Student: The target is a DUF3862 domain-containing protein from Paenibacillus: MESPSGNTGSAEKVEITKEKYDKINNGMTYKEIIKIVGGKGETITETGEEGSDLHGIGVMYRGKGEVGASATFIFVGDKLQAKSQFGLQ

The starting nanobody, numbered sequentially: QVQLQESGGGLVQAGGSLRLSCAVSGITSNIDNAYWYRQAPGKQRELVAIILSSGYAFYADSAKGRFTISRDNTKNTVYLQMDNLKPEDTAVYYCNAQYRGRDYWGQGTQVTVSS

Folding the sequences together gives this model.
Amino acid sequence: MESPSGNTGSAEKVEITKEKYDKINNGMTYKEIIKIVGGKGETITETGEEGSDLHGIGVMYRGKGEVGASATFIFVGDKLQAKSQFGLQ
Amino acid sequence: QVQLQESGGGLVQAGGSLRLSCAVSGITSNIDNAYWYRQAPGKQRELVAIILSSGYAFYADSAKGRFTISRDNTKNTVYLQMDNLKPEDTAVYYCNAQYRGRDYWGQGTQVTVSS
């Protein structure tokens, strides 16, 4: 019998759902995607000089769904150019 | 109907090379973006390399300097050249290609790197 539930203080959620993934479209900025998902993802690749039209980053979010579900977003010049996902629900 | 078939996997000693191919059939225009993923036994599937329709390529840190993704639009084929292979590269490698707004996946090709 018991026990009291603790309210632990983490509010950050960085998981992505298929619904959120489907709202993200080419041409969006990373800042816009952060607002949709609720936080930054993990940068998994980066090339070029920050601020240039050729600066590229790839960002991964883990997600809800199958084991290992995730999404990857590729930005060039701070504009989304590609997205891919595995297993999201 | 769009189909992807990976090939080129096999057994190779550490330090060796393999070239993977992903042939895309059932299309009448170029593939959009393409990706190589891999999955080792008991591990989560992870991205290896990406090539955009523009030809721009990106690599996970584990692949940089050793792997090269490329594409040949006249053959509707995406390649992954893998050099200086290590035992930790042992995995099933999957091709993911995008065409007319849809994603397609191959069944994978096994790469085994022995020490």

All structures and outcomes here are computed predictions, untested by experiment.

The first mutant combines Y35F in CDR1 with D103N in CDR3. Y35 hydrogen-bonds to the target's K83 backbone and rests against S84, while D103 has no steady contact. What happens?

Tutor: It outperforms the start in silico and becomes the current lead. F35 lies against target K83 and S84, N103 hydrogen-bonds to the K83 backbone, and binder Y37 gains a hydrogen bond to target T72. Unlike aspartate, asparagine can donate to a backbone carbonyl, which may help, but the two mutations share the credit.

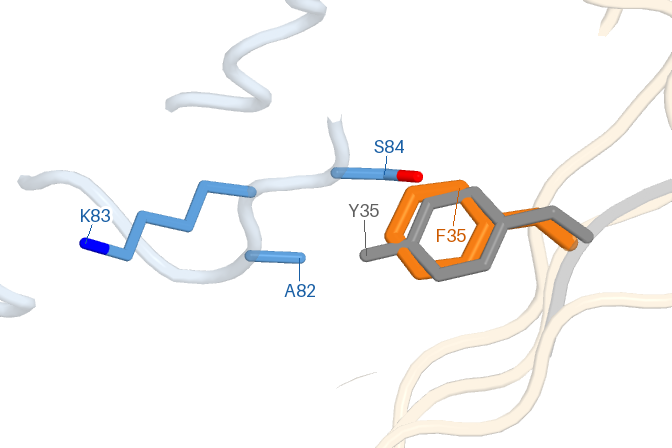
Y35F beside target A82, K83 and S84, with the old side chain gray, the new one orange and the target blue. Throughout, dashed lines are the polar contacts of just the one model drawn; some don't hold up in repeat predictions, and the text doesn't count them.

Student: What about Q98N? This CDR3 glutamine only grazes target A82 and K83.

Tutor: The prediction is about level, so Q98 stays. N98 hydrogen-bonds to the target's K83 backbone while binder N103 stops doing so, probably an even trade.

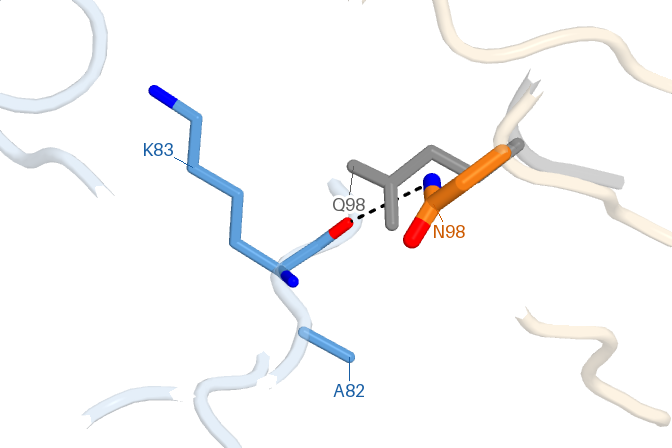
Q98N near target A82 and K83.

Student: R102E reverses a charge in CDR3, where the arginine makes no lasting target contact.

Tutor: It ties with the current lead and is not kept. Glutamate finds no steady partner either, so charge seems to matter little here.

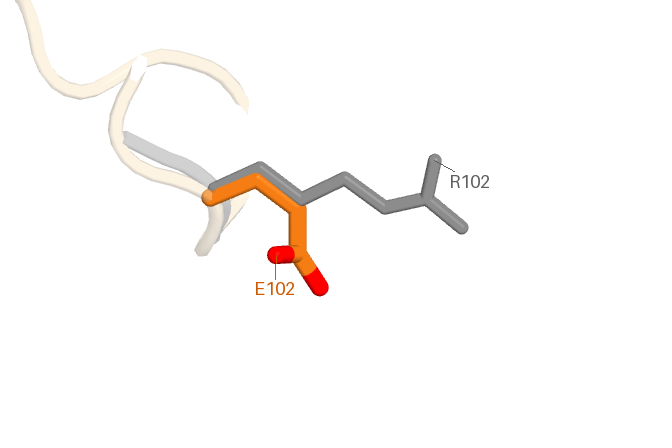
R102E, with no target residue close enough to draw.

Student: And I50V, in CDR2? The isoleucine sits against target I74.

Tutor: That comes out ahead in the prediction and joins the current lead. Valine keeps the I74 contact with one carbon fewer. It may fit more comfortably, though the contacts don't explain the gain.

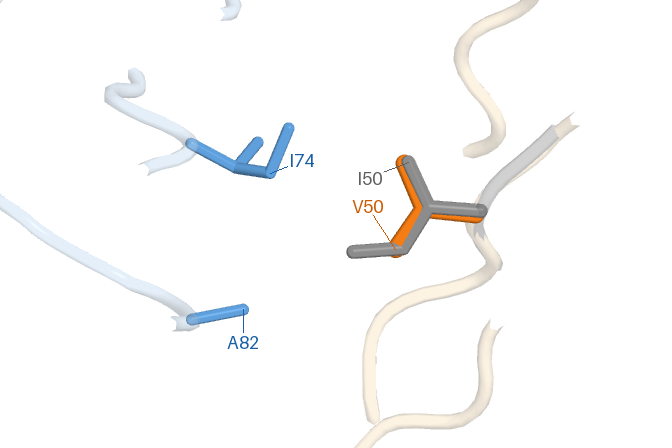
I50V beside target I74 and A82.

Student: F35Y restores the tyrosine. F35 now covers target A82, K83 and S84.

Tutor: The mutant underperforms badly in silico, although Y35 touches target A82 and S84 and regains its hydrogen bond to the K83 backbone. Perhaps that bond doesn't repay the cost of stripping water from the hydroxyl.

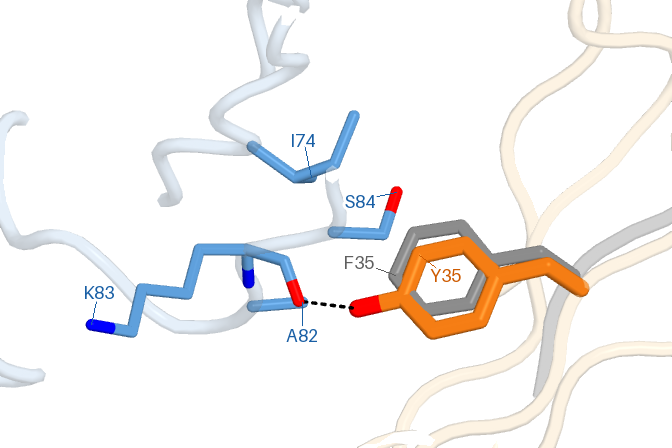
F35Y among target I74, A82, K83 and S84.

Student: How about N33T with L52R? N33, in CDR1, hydrogen-bonds to the target's Q81 backbone and touches A82. L52, in CDR2, leans on Q81.

Tutor: The pair comes out far behind, with no reliable binding arrangement predicted. A shorter side chain might miss the hydrogen bond, or arginine might clash, but neither can be singled out.

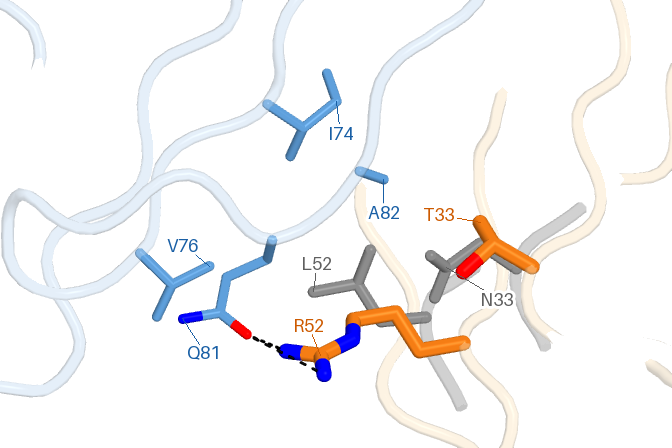
L52R and N33T near target I74, V76, Q81 and A82.

Student: Suppose L52F accompanies N103I. L52 meets target Q81, while N103 hydrogen-bonds to the K83 backbone and touches S84.

Tutor: This falls far behind the current lead. F52 reaches target I74, V76, Q81 and A82, but binder Y56 loses target L54. I103, whose side chain cannot hydrogen-bond, only brushes the target, and binder Q98 takes over the K83 backbone bond. Either mutation could be responsible.

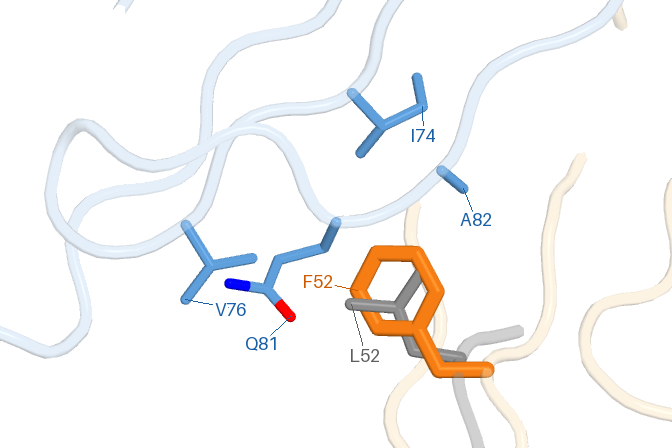
L52F beside target I74, V76, Q81 and A82.

Student: What does F58R do? This CDR2 ring lies on target T47, G56, I74 and V76.

Tutor: It underperforms by a wide margin in silico. R58 touches and hydrogen-bonds to target T47 but abandons the other three, and binder Y56 loses target L54. A charged group is probably a poor cover for this largely nonpolar patch.

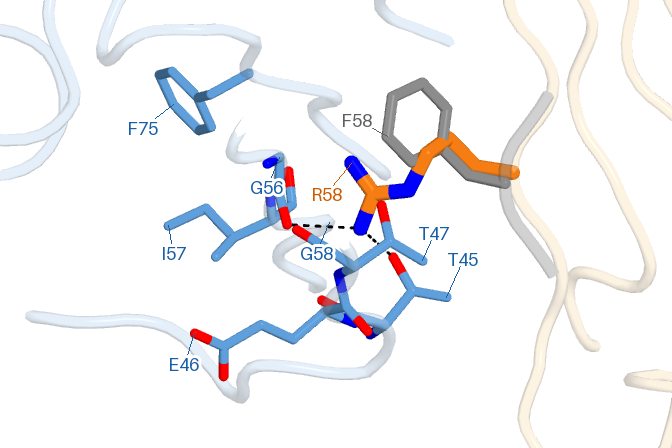
F58R with target T45, T47, G56, I57 and nearby residues.

Student: F35E puts an acid in place of the ring on target A82, K83 and S84.

Tutor: The prediction puts it behind. E35 hydrogen-bonds to target S84 but loses the ring's packing, and binder Q44 leaves target G68. No salt bridge to K83 appears, so the charge likely goes uncompensated.

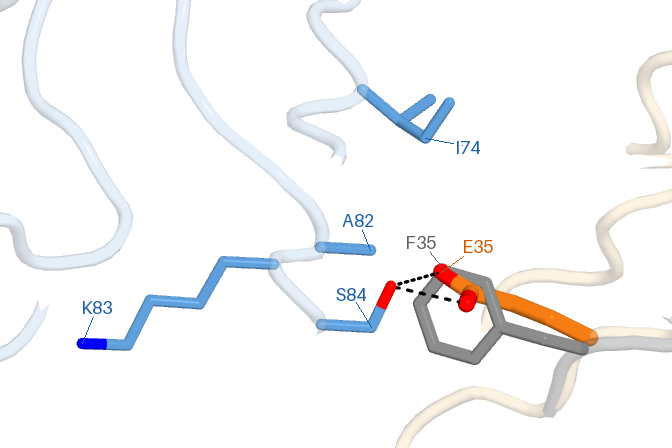
F35E near target I74, A82, K83 and S84.

Student: And L52F alone, replacing the leucine against target Q81?

Tutor: It comes out far behind, so this mutation does harm even without N103I. F52 again reaches target I74, V76, Q81 and A82, and binder Y56 again loses target L54, though binder N103 gains a hydrogen bond to target Y21. The bulkier ring may be nudging CDR2 out of place.

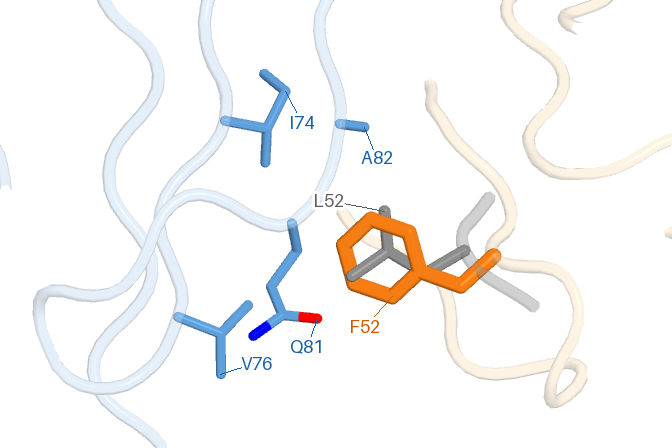
L52F among target I74, V76, Q81 and A82.

Student: Now F35N with F58R. One ring covers target A82, K83 and S84, the other T47, G56, I74 and V76.

Tutor: The mutant underperforms heavily in silico, and its placement on the target is uncertain. Losing both nonpolar anchors is a plausible cause, but F58R is already costly alone, so F35N's share is unknown.

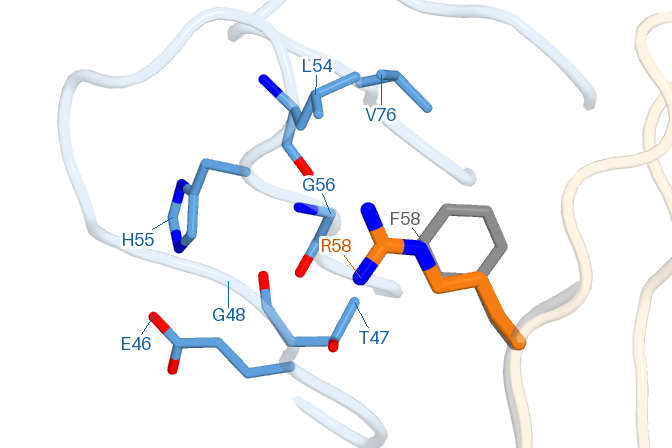
F58R, with the mutant overlaid on the current lead's pose, near target T47, G56, V76 and their neighbors.

Student: Y59F removes a hydroxyl in CDR2, from a residue whose backbone hydrogen-bonds to target T45.

Tutor: The two are roughly tied, and Y59 stays. F59 makes the same backbone bond, and binder Y37 adds a contact with target S84. The hydroxyl appears dispensable.

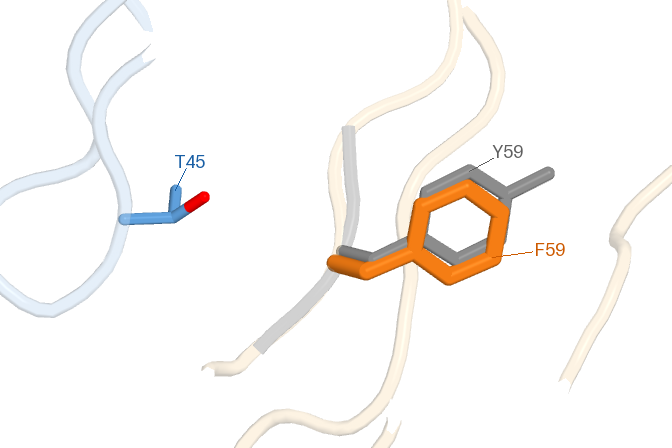
Y59F beside target T45.

Student: What about F58K, replacing the ring on target T47, G56, I74 and V76 with lysine?

Tutor: It lands far behind in the prediction. K58 runs along target T45, G56 and I57 and hydrogen-bonds to T47 but, like arginine, leaves I74 and V76. That again suggests a charge cannot substitute for nonpolar packing here.

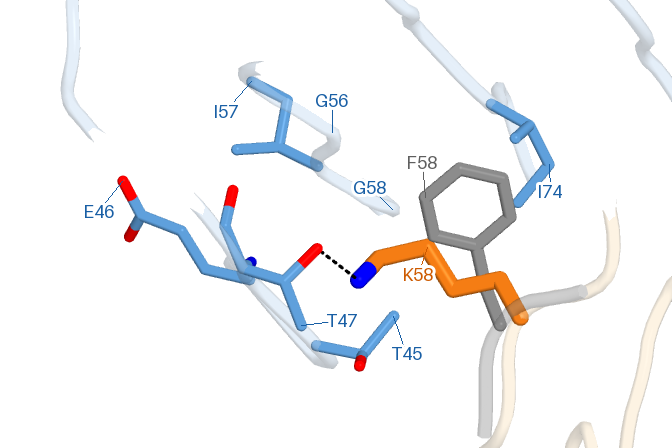
F58K with target T45, T47, G56, I57, I74 and nearby residues.

Student: And Y59R, at the residue whose backbone bonds to target T45?

Tutor: That underperforms in silico, even though the bond survives. Binder Y56, F58 and D61 gain contacts, but binder N33 and N103 lose their hydrogen bonds to the target's Q81 and K83 backbone. Replacing the ring may tilt the nanobody, tightening one side at the other's expense.

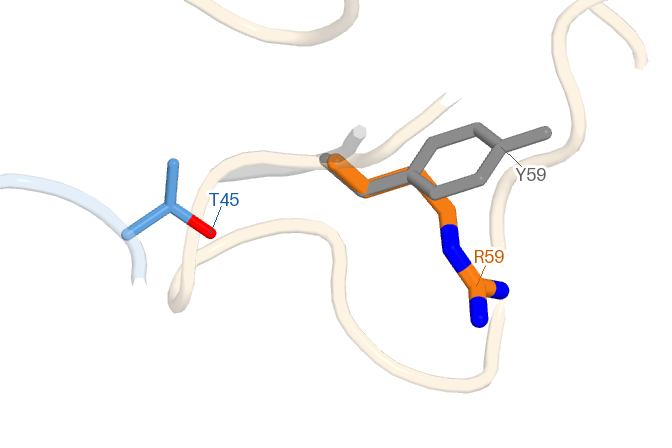
Y59R beside target T45.

Student: F35Y with N103D reverses the first mutant while keeping V50. F35 covers target A82, K83 and S84, and N103 bonds to the K83 backbone and touches S84.

Tutor: It comes out far behind. Y35 and binder Q98 hydrogen-bond to the target's K83 backbone, but D103 hardly makes contact, binder N33 and L52 lose target Q81, and binder Y56 loses target L54. F35Y alone could account for the drop, so N103's own value remains unsettled.

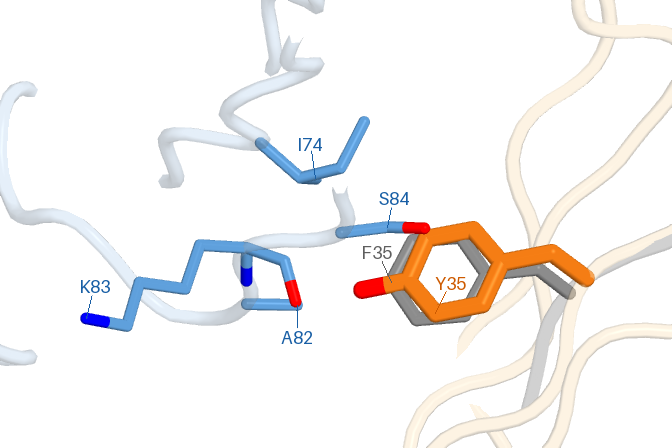
F35Y with target I74, A82, K83 and S84.

Student: Q98L makes a nonpolar residue of the glutamine that skims target A82 and K83.

Tutor: In silico, it underperforms severely. L98 finds no steady contact, and binder N103 loses both target K83 and S84. Since asparagine is tolerated, a polar amide here may help organize CDR3.

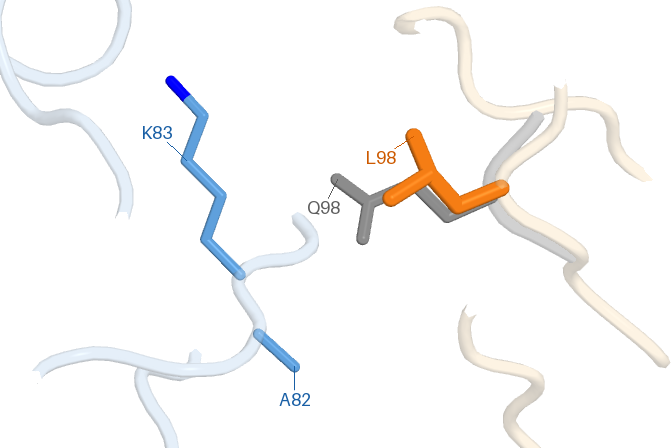
Q98L near target A82 and K83.

Student: What about F58L, swapping the ring on target T47, G56, I74 and V76 for leucine?

Tutor: This outperforms the current lead in silico and is kept. L58 gives up target V76 but keeps T47, G56 and I74 and adds T45 and I57. Binder Y56 gains hydrogen bonds to the target's L54 and G56 backbone. A smaller, still nonpolar side chain may let CDR2 settle closer.

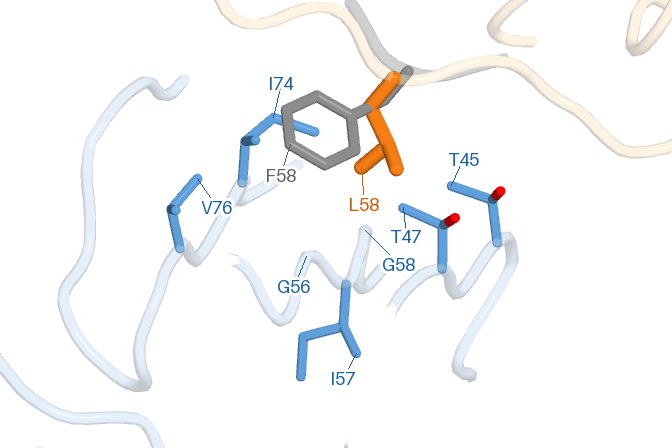
F58L among target T45, T47, G56, I57, G58, I74 and V76.

Student: Which design is best overall?

Tutor: The one carrying Y35F, I50V, F58L and D103N. It comes out far ahead of the start, with a confidently predicted interface: QVQLQESGGGLVQAGGSLRLSCAVSGITSNIDNAFWYRQAPGKQRELVAVILSSGYALYADSAKGRFTISRDNTKNTVYLQMDNLKPEDTAVYYCNAQYRGRNYWGQGTQVTVSS

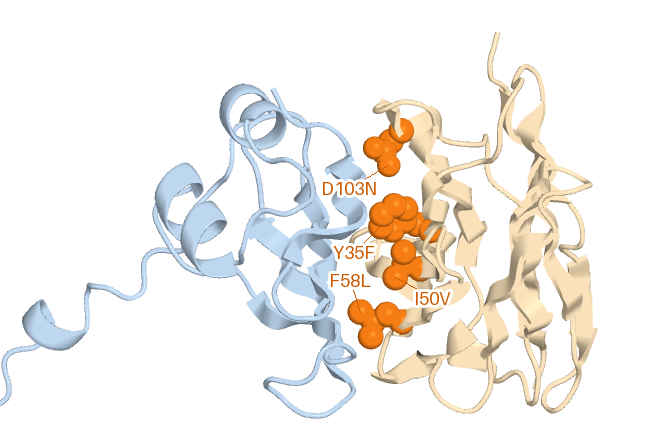
The final complex, with the target pale blue, the binder pale orange and the mutated side chains as orange spheres.

Student: So what does this target want from a binder?

Tutor: The predictions favor well-fitted nonpolar side chains on its strands: phenylalanine at binder position 35 over target A82, K83 and S84, valine at 50 against I74, leucine at 52 against Q81, and leucine at 58 across T45, T47, G56, I57 and I74.

Around these, the modelled binder uses N33, Y56, K64 and N103 to hydrogen-bond to the target's backbone, with framework Y37 bonding to target T72 and S84, although none of these is tested by a single mutation. An amide at binder position 98 and an aromatic ring at 59 are preferred, while 102 accepts either charge.

The predictions disfavor charge at 35 or 58, a hydroxyl on the ring at 35, phenylalanine at 52, arginine at 59 and leucine at 98. They do not reward an extra hydrogen bond that comes at the cost of nonpolar fit.